# Shaping a minibinder against GrpE

A phenylalanine, flanked by leucines and a valine, sits at the centre of a largely helical site on GrpE, the nucleotide exchange factor for the chaperone DnaK. Here a 64-residue, two-helix minibinder lies along that site on a gammaproteobacterial GrpE.

Target sequence: MNEETEIKDVEMEQTEENKAPVVDADEVENVEELDAGNSIDKQQDEEVTKLKEEIVRLHAEMDNIRKRNAREFDNLRKFALDKFAKSLIPVADSLDKALEVSQKDDCQVTAEQMIEGTQMTQKVFLKVLKDNGVEVINPVNEKFNPEFHEAMTQVPNPDLKPNTIVDVFQKGYILNGRLVRPAMVVVSK

Starting binder: SDEAIKELEEILDEMEENAEKLEEFAEKVGKKDKKLMGVIIVILSLLRALIAILRAILEEMKNQ

Here is the predicted structure of the unmutated complex.
């Protein structure tokens, strides 16, 4: 090893930090090689230090990018959710108005007109849900599944297998893969 | 934002109160007009579904 590479280490030894090792005065015959070796080792040590500092800086930069991307995604998601919620508020206002009218004694609006208005409100509600990726759980005649259904009661029904959903008392909903509300059902026994 | 969350929480509180008033009204109406009671029950069902969806939206807005 003694090599420039041929060099690598012929002249080993001593990296030249300009202060040759003073330990062995009788072994100074390789001072020049030592000095050259020391200079190369010192430059490599400085380069390794700079690379380590760069790695630390890049890791910090990557963490900052990850945090910024996560915040930007979260802001977009919250913006879309806010828009979705605001699309539902008119449905709430329509229902509140129907209630206000129905509570008055003079009853100038007939039940048939209220049914029609409520059906229109329901159509708007379901369209807003569909446009925003809400899945409706309405599992009539399906097998009871406790992951998505909650049984309110059981009734005898000889025409159906046990644990078959006879009727849906309240529909369930899934938003973005998360269960919002289970379907509340009546099951056969 | 925190302000959108607070606004939605206030709307949900009001909607819960209206749902309770609707239940009381449905009991009163049911003694006199079964067809109108049926309409009110449908309205109540829609309002409760709407509350459930808005609560889910609120929880997603708070999600870390």
């Amino acid at each position: 090893m003694n090599e420039e590479t041929e060099i690598k280490d012929v002249e080993m030894e001593q990296t030249e930090e300009n202060k040759a090792p003073v330990v062995d005065a009788d072994e100074v015959e390789n001072v020049e090689e030592l000095d050259a070796g020391n200079s190369i080792d010192k430059q490599q040590d400085e380069e390794v230090t700079k690379l380590k500092e760069e790695i630390v800086r890049l890791h910090a930069e990557m963490d900052n990018i990850r945090k910024r991307n996560a915040r930007e995604f979260d802001n977009l998601r919250k913006f879309a959710l806010d828009k979705f919620a605001k699309s539902l508020i008119p449905v709430a206002d329509s229902l509140d108005k129907a209630l206000e009218v129905s509570q008055k004694d003079d009853c100038q609006v007939t039940a048939e007109q209220m049914i029609e208005g409520t059906q229109m409100t329901q159509k708007v509600f379901l369209k807003v849900l569909k446009d925003n990726g809400v899945e409706v759980i309405n599992p009539v005649n399906e097998k009871f599944n406790p992951e998505f259904h909650e049984a309110m009661t059981q009734v005898p029904n000889p025409d159906l297998k046990p644990n078959t959903i006879v009727d849906v008392f309240q529909k369930g909903y899934i938003l973005n893969g998360r269960l919002v509300r289970p379907a509340m059902v009546v099951v056969s026994k | 934002s925190d302000e959108a969350i607070k606004e939605l929480e206030e709307i949900l509180d009001e909607m819960e109160e209206n749902a309770e008033k609707l239940e009381e009204f449905a009991e009163k109406v049911g003694k006199k007009d079964k067809k109108l009671m049926g309409v009110i029950i449908v309205i109540l069902s829609l309002l409760r579904a709407l509350i459930a969806i808005l609560r889910a939206i609120l929880e997603e807005m708070k999600n870390q």

All structures and binding outcomes here are computed predictions, not measurements. Each design edits the current lead, initially the starting binder. Target residues are always marked as such; all others belong to the binder.

## Along the second helix

Problem: L36 touches target M114, and I43 rests against target L95, L99 and T118. After L36D/I43V, does the binder attach better?

Solution: No, it is predicted to attach far less well, with no reliable pose. A charge beside methionine and a smaller side chain at 43 may both weaken hydrophobic packing.

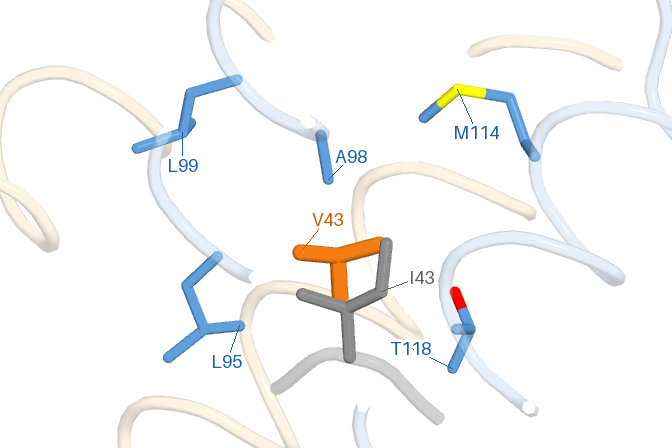
I43V, with the old side chain gray, the new one orange, and target L95, L99 and T118 among the blue residues. Throughout, dashed lines are the polar contacts of just the one model drawn; the text goes by what most predictions agree on, which may be fewer bonds.

Problem: K35 meets target A111 and E112, L50 nestles among target L88, V91, A92 and F125, and E60 forms salt bridges with target R77 and R178. After K35M/L50Q/E60Y, how well does the binder bind?

Solution: Probably far less well, as the prediction cannot place it confidently. Polar glutamine in a greasy pocket is a plausible cause, as is removing the charges behind the salt bridges.

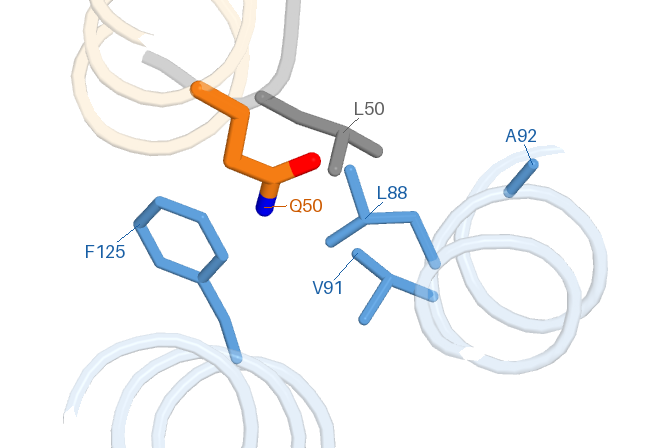
L50Q with target L88, V91, A92 and F125.

Problem: M15 touches target A92, R48 grazes target Q170 and R181, and I57 lies against target L81, F84 and A85. Does binding survive M15E/R48E/I57W intact?

Solution: No, predicted binding weakens sharply, and the pose is uncertain. Tryptophan may be too bulky here, though either new glutamate could also hurt.

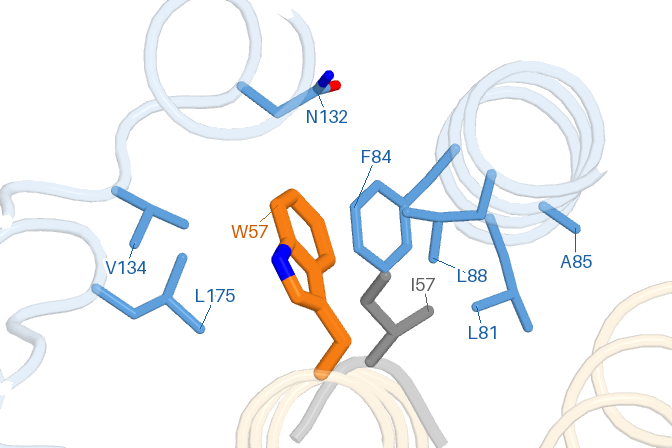
I57W with target L81, F84, A85 and L88.

Problem: F25 touches target S102 and Q103, while I43 meets target L95, L99 and T118. What is the impact of F25W/I43N on binding strength?

Solution: Predicted strength increases greatly, and this design becomes the current lead. W25 lies against target S102 and M114, while N43 keeps target L95 and hydrogen-bonds to target T118. The larger ring may cover the methionine while the amide satisfies the threonine hydroxyl, but neither edit is tested alone.

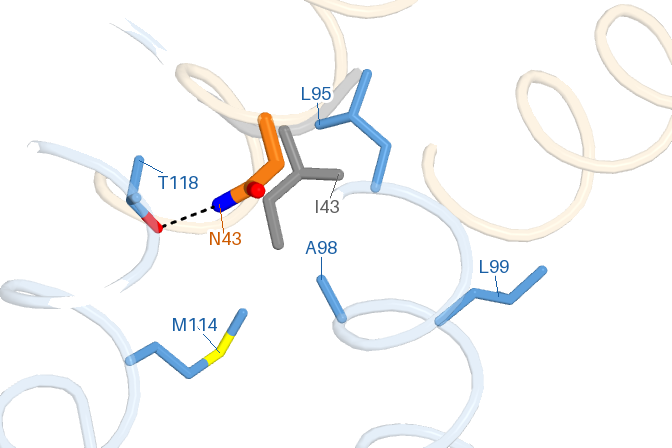
I43N with target L95, L99 and T118.

Problem: K35 only brushes target A111, while L36 touches target V109, A111 and M114. Does K35I/L36V bind less or more avidly than the current lead?

Solution: Far less avidly in the prediction, which finds no dependable placement. Valine may lack leucine's reach, and adjacent beta-branched residues could unsettle the helix.

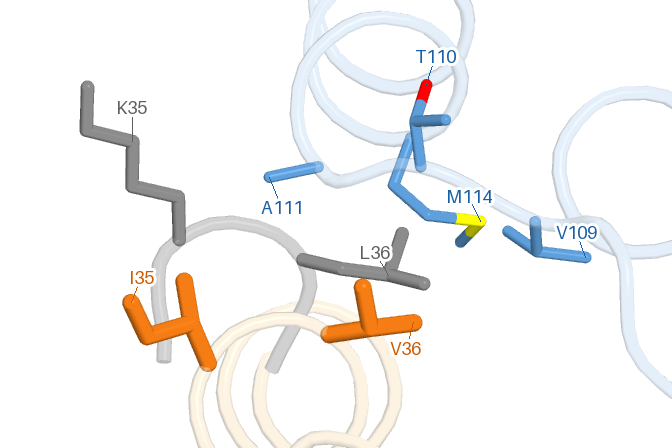
K35I/L36V with target V109, T110, A111 and M114.

## The rim and the central pockets

Problem: L8 touches target A85, K35 brushes target A111, and Q64 skims target D74, R77 and K78. Up, down or flat: where does L8W/K35R/Q64E send binding?

Solution: Down, as modelled. W8 hydrogen-bonds to target D82, while R35 and E64 form salt bridges with target E112 and K78, respectively. These gains may be outweighed by repulsion between E64 and target D74, and by lost packing at L36, V39 and V42.

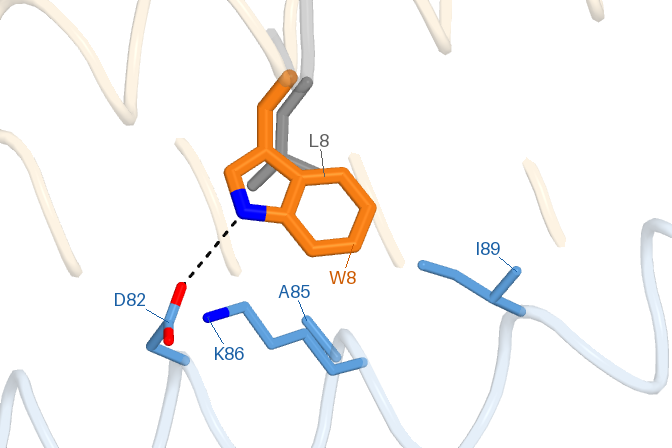
L8W with target D82, A85, K86 and I89.

Problem: V39 contacts target A111, M114, I115 and T118, and L50 fills the pocket beside target F125. Does V39L/L50M make the binder attach better?

Solution: No, predicted attachment is much poorer, without a trustworthy pose. Both edits stay hydrophobic, so the longer side chains may simply have the wrong shape.

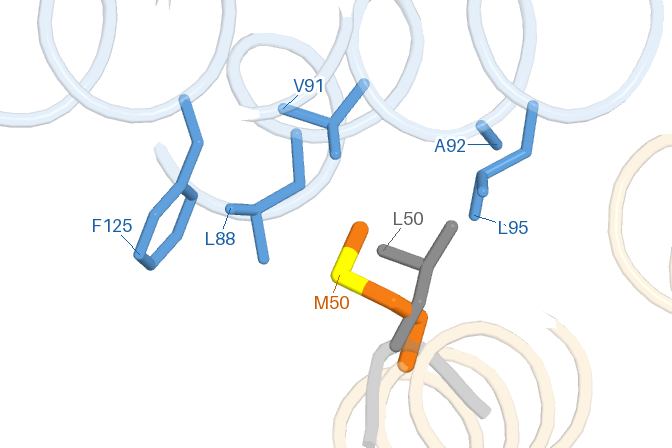
L50M with target L88, V91, A92 and F125.

Problem: N18 hydrogen-bonds to target D96 and, like K21, touches target L99. I53 sits among target F84, L129, Y173 and V180. How well does N18L/K21H/I53Y bind?

Solution: Probably much less well, and the computed pose is unreliable. Leucine cannot make the amide's hydrogen bond, and tyrosine may overfill the space at 53.

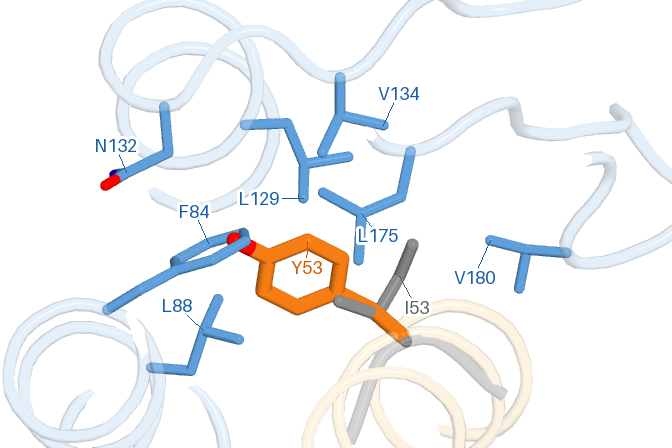
I53Y, laid onto the earlier design's pose, with target F84, L88, L129 and V180.

Problem: L22 rests on target L99, while N63 has no lasting target contact. Does binding come through L22D/N63A intact?

Solution: No, modelled binding weakens greatly and the binder shifts. D22 still touches target L99 and hydrogen-bonds to target Q103, but lies near the negative target D96. N18 and K21 lose their hold on this patch, plausibly because of that repulsion.

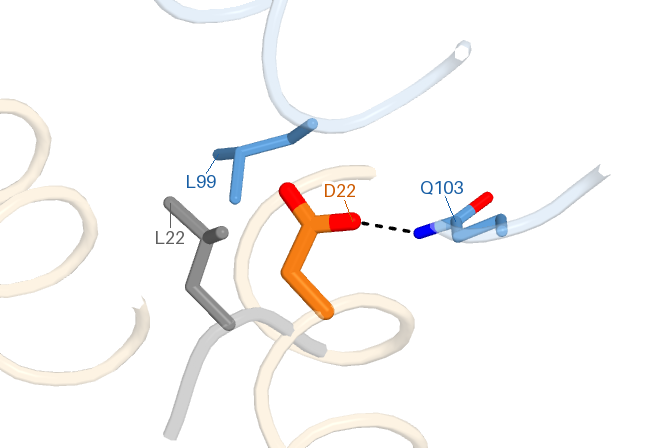
L22D with target L99 and Q103.

Problem: Neither L12 nor G38 touches the target consistently. What does L12I/G38A do to binding strength?

Solution: Predicted strength decreases. The new side chains make no steady contact either, so direct contacts do not explain the result. Elsewhere, V42 and N43 lose packing against target T118.

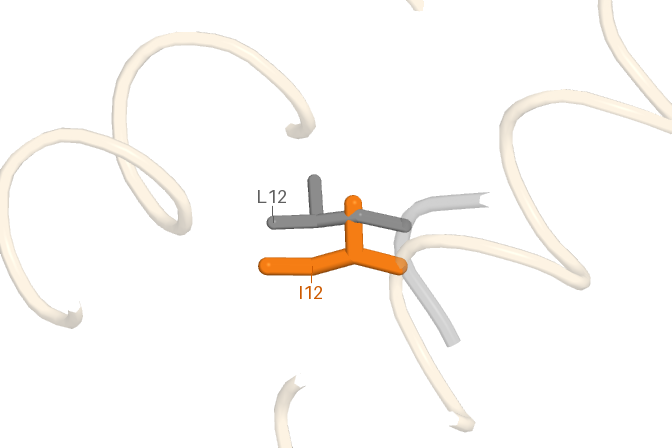
L12I, with no target residue close enough to be drawn.

Problem: N43 hydrogen-bonds to target T118, I53 sits by target F84 and L129, and Q64 skims target R77 and its neighbours. Is N43W/I53T/Q64N a less or more avid binder than the current lead?

Solution: It is predicted to be far less avid, with no convincing pose. Tryptophan may crowd the site that suits the small amide, while threonine may underfill a hydrophobic pocket.

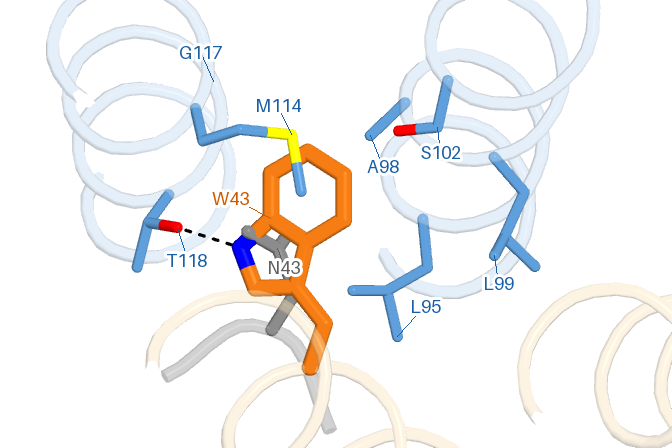
N43W with target L95, L99, M114 and T118.

Problem: L50 occupies the pocket by target F125, L54 touches target A85 and L88, and E60 leans on target L81. Does L50T/L54F/E60Q send binding up or down, or leave it flat?

Solution: Steeply down in the prediction, and the placement is unresolved. Glutamine, methionine and threonine at 50 all accompany large losses, suggesting a preference for leucine, although each comes with other edits.

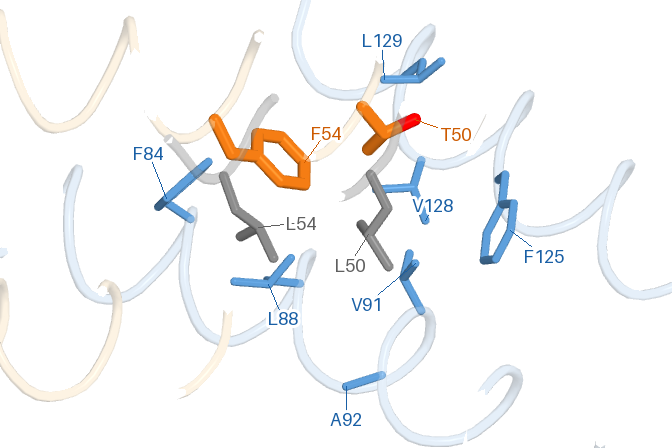
L50T/L54F with target F84, L88, V91 and F125.

Problem: N43 bonds to target T118, A52 grazes target V180 and R181, and I57 meets target L81, F84 and A85. Does the binder attach better after N43D/A52V/I57M?

Solution: No, it is expected to attach far less well, and no clear pose emerges. Aspartate resembles asparagine in shape, but its charge may be costly to bury. Methionine may also fit less snugly than isoleucine.

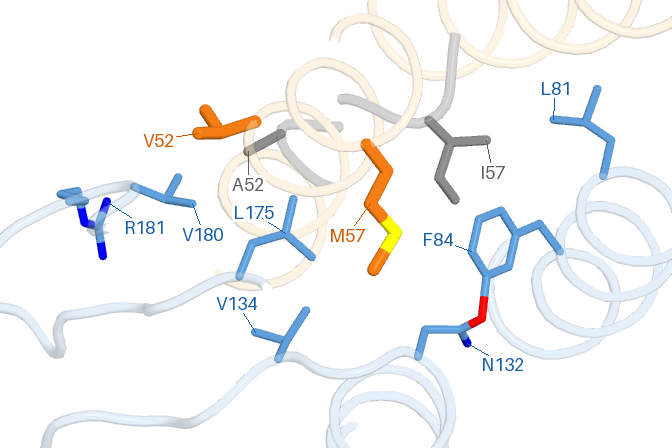
A52V/I57M with target L81, F84, V180 and R181.

## The first helix and its neighbours

Problem: I11 lightly touches target I89, K21 lies on target L99, and Q64 skims target D74, R77 and K78. After I11Q/K21T/Q64Y, how well does the binder bind?

Solution: Probably far less well, with no dependable computed structure. Polar glutamine and short threonine may cover the target's hydrophobic residues poorly, though such modest contacts hardly explain so large a loss.

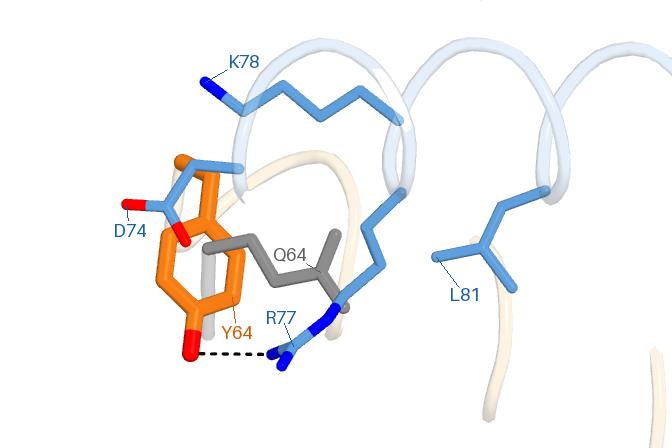
Q64Y with target D74, R77, K78 and L81.

Problem: E24 and K28 make no steady target contact, and L47 touches target L95. Does binding survive E24K/K28R/L47Y intact?

Solution: No, it is predicted to weaken. R28 forms a salt bridge with target D106, and Y47 hydrogen-bonds to target D96 while touching target A92 and L95. However, V39, V42 and L46 lose packing against target A111, T118 and Q122, respectively, which may outweigh the polar gains.

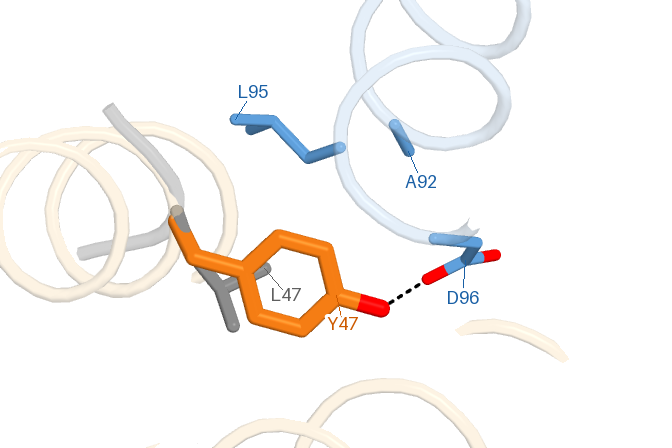
L47Y with target A92, L95 and D96.

Problem: I11 just reaches target I89, and L47 touches target L95. How does I11W/L47Y affect binding strength?

Solution: Computed strength increases greatly, making this the current lead. W11 covers target I89 and A92, while Y47 keeps target L95 and hydrogen-bonds to target D96. Since L47Y also appears in the previous, weaker design, the broad tryptophan ring may make the difference, or E24K/K28R may have masked a benefit from tyrosine.

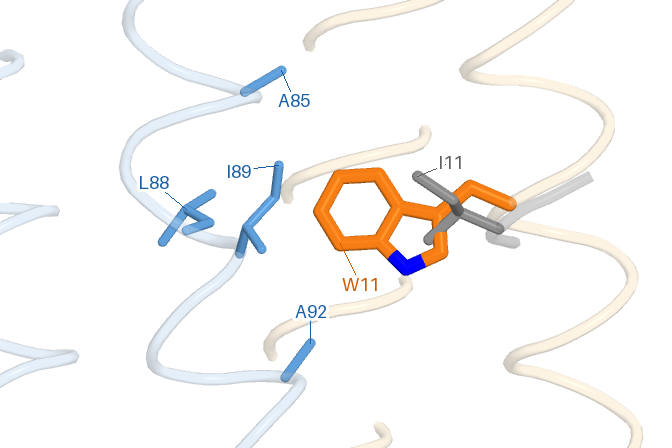
I11W with target A85, L88, I89 and A92.

Problem: A4 grazes target D82, M15 now has no steady contact, and V39 touches target A111, M114 and I115. Does A4P/M15L/V39A bind less or more avidly than the current lead?

Solution: More avidly, by prediction, and these edits are carried forward. P4 rests on target D82, L15 brushes target A92, and A39 keeps valine's partners. L22 and W25 now reach target A98, and W25 also meets target V101. The smaller alanine may let the helices settle closer, though its share is not isolated.

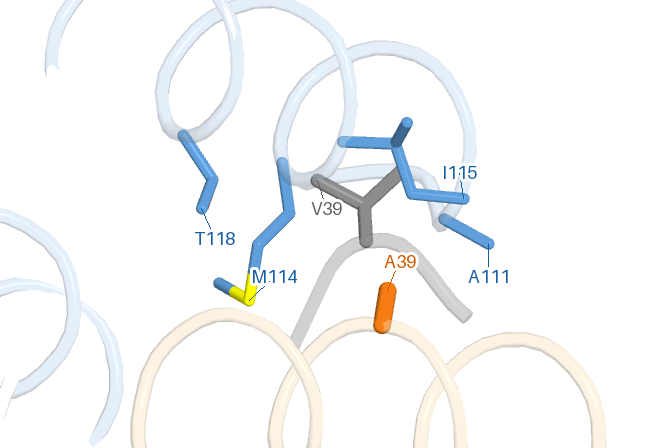
V39A with target A111, M114, I115 and T118.

Problem: L46 sits among target L95, T118, T121, Q122 and F125, while A52 grazes target V180 and R181. Is binding up, down or flat after L46M/A52Y?

Solution: Far down, as modelled. M46 loses target T118 and Y52 finds no steady partner, while L22 and W25 give up their newly gained contacts. Although a few contacts return elsewhere, the edits may disturb how both helices are seated.

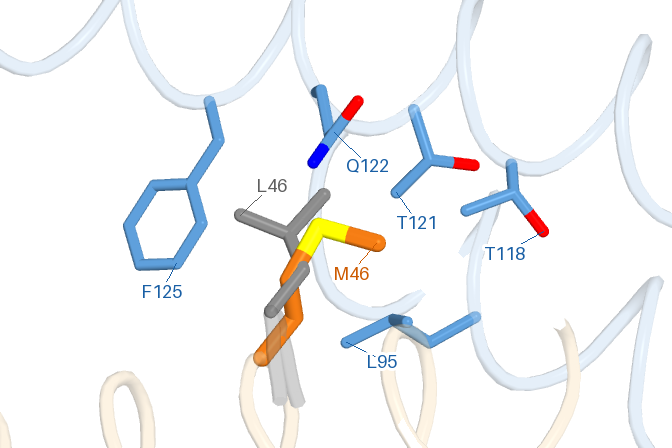
L46M with target L95, T118, T121, Q122 and F125.

## What GrpE wants from a binder

The best design overall carries A4P/I11W/M15L/F25W/V39A/I43N/L47Y. It is predicted to bind far better than the starting binder, with a confidently modelled interface.

Its sequence: SDEPIKELEEWLDELEENAEKLEEWAEKVGKKDKKLMGAIIVNLSLYRALIAILRAILEEMKNQ

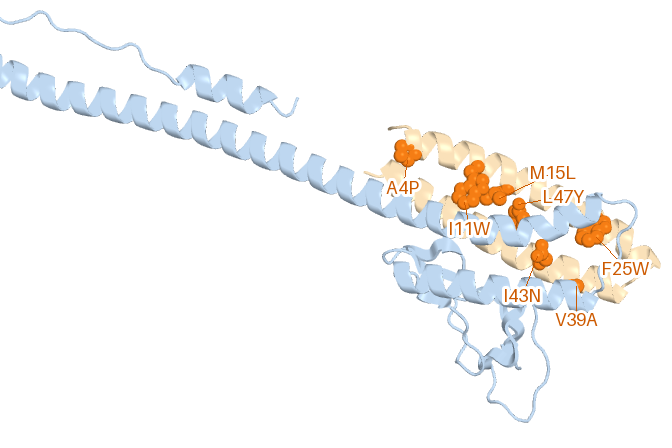
The whole final complex, with the target pale blue, the binder pale orange, and side chains that differ from the start as orange spheres.

The predictions favor an aliphatic ridge on the second helix: L46, L50 and I53 around target F125, continuing through L54 and I57 toward target L88 and L81. They also favor tryptophans on the first helix, W11 over target I89 and W25 against target V101 and M114. Leucines at 22 and 36 and a small residue at 39 complete the packing. Within this surface, the favored polar groups are neutral and have a partner: N43 with target T118, and Y47 with target D96.

Because the edits come in groups, lessons about single positions remain inferences. The predictions argue against negative charges at 22, 36 and 43, and against reshaping the ridge, even with methionine. They also give little reason to trade close hydrophobic packing for extra salt bridges at the rim.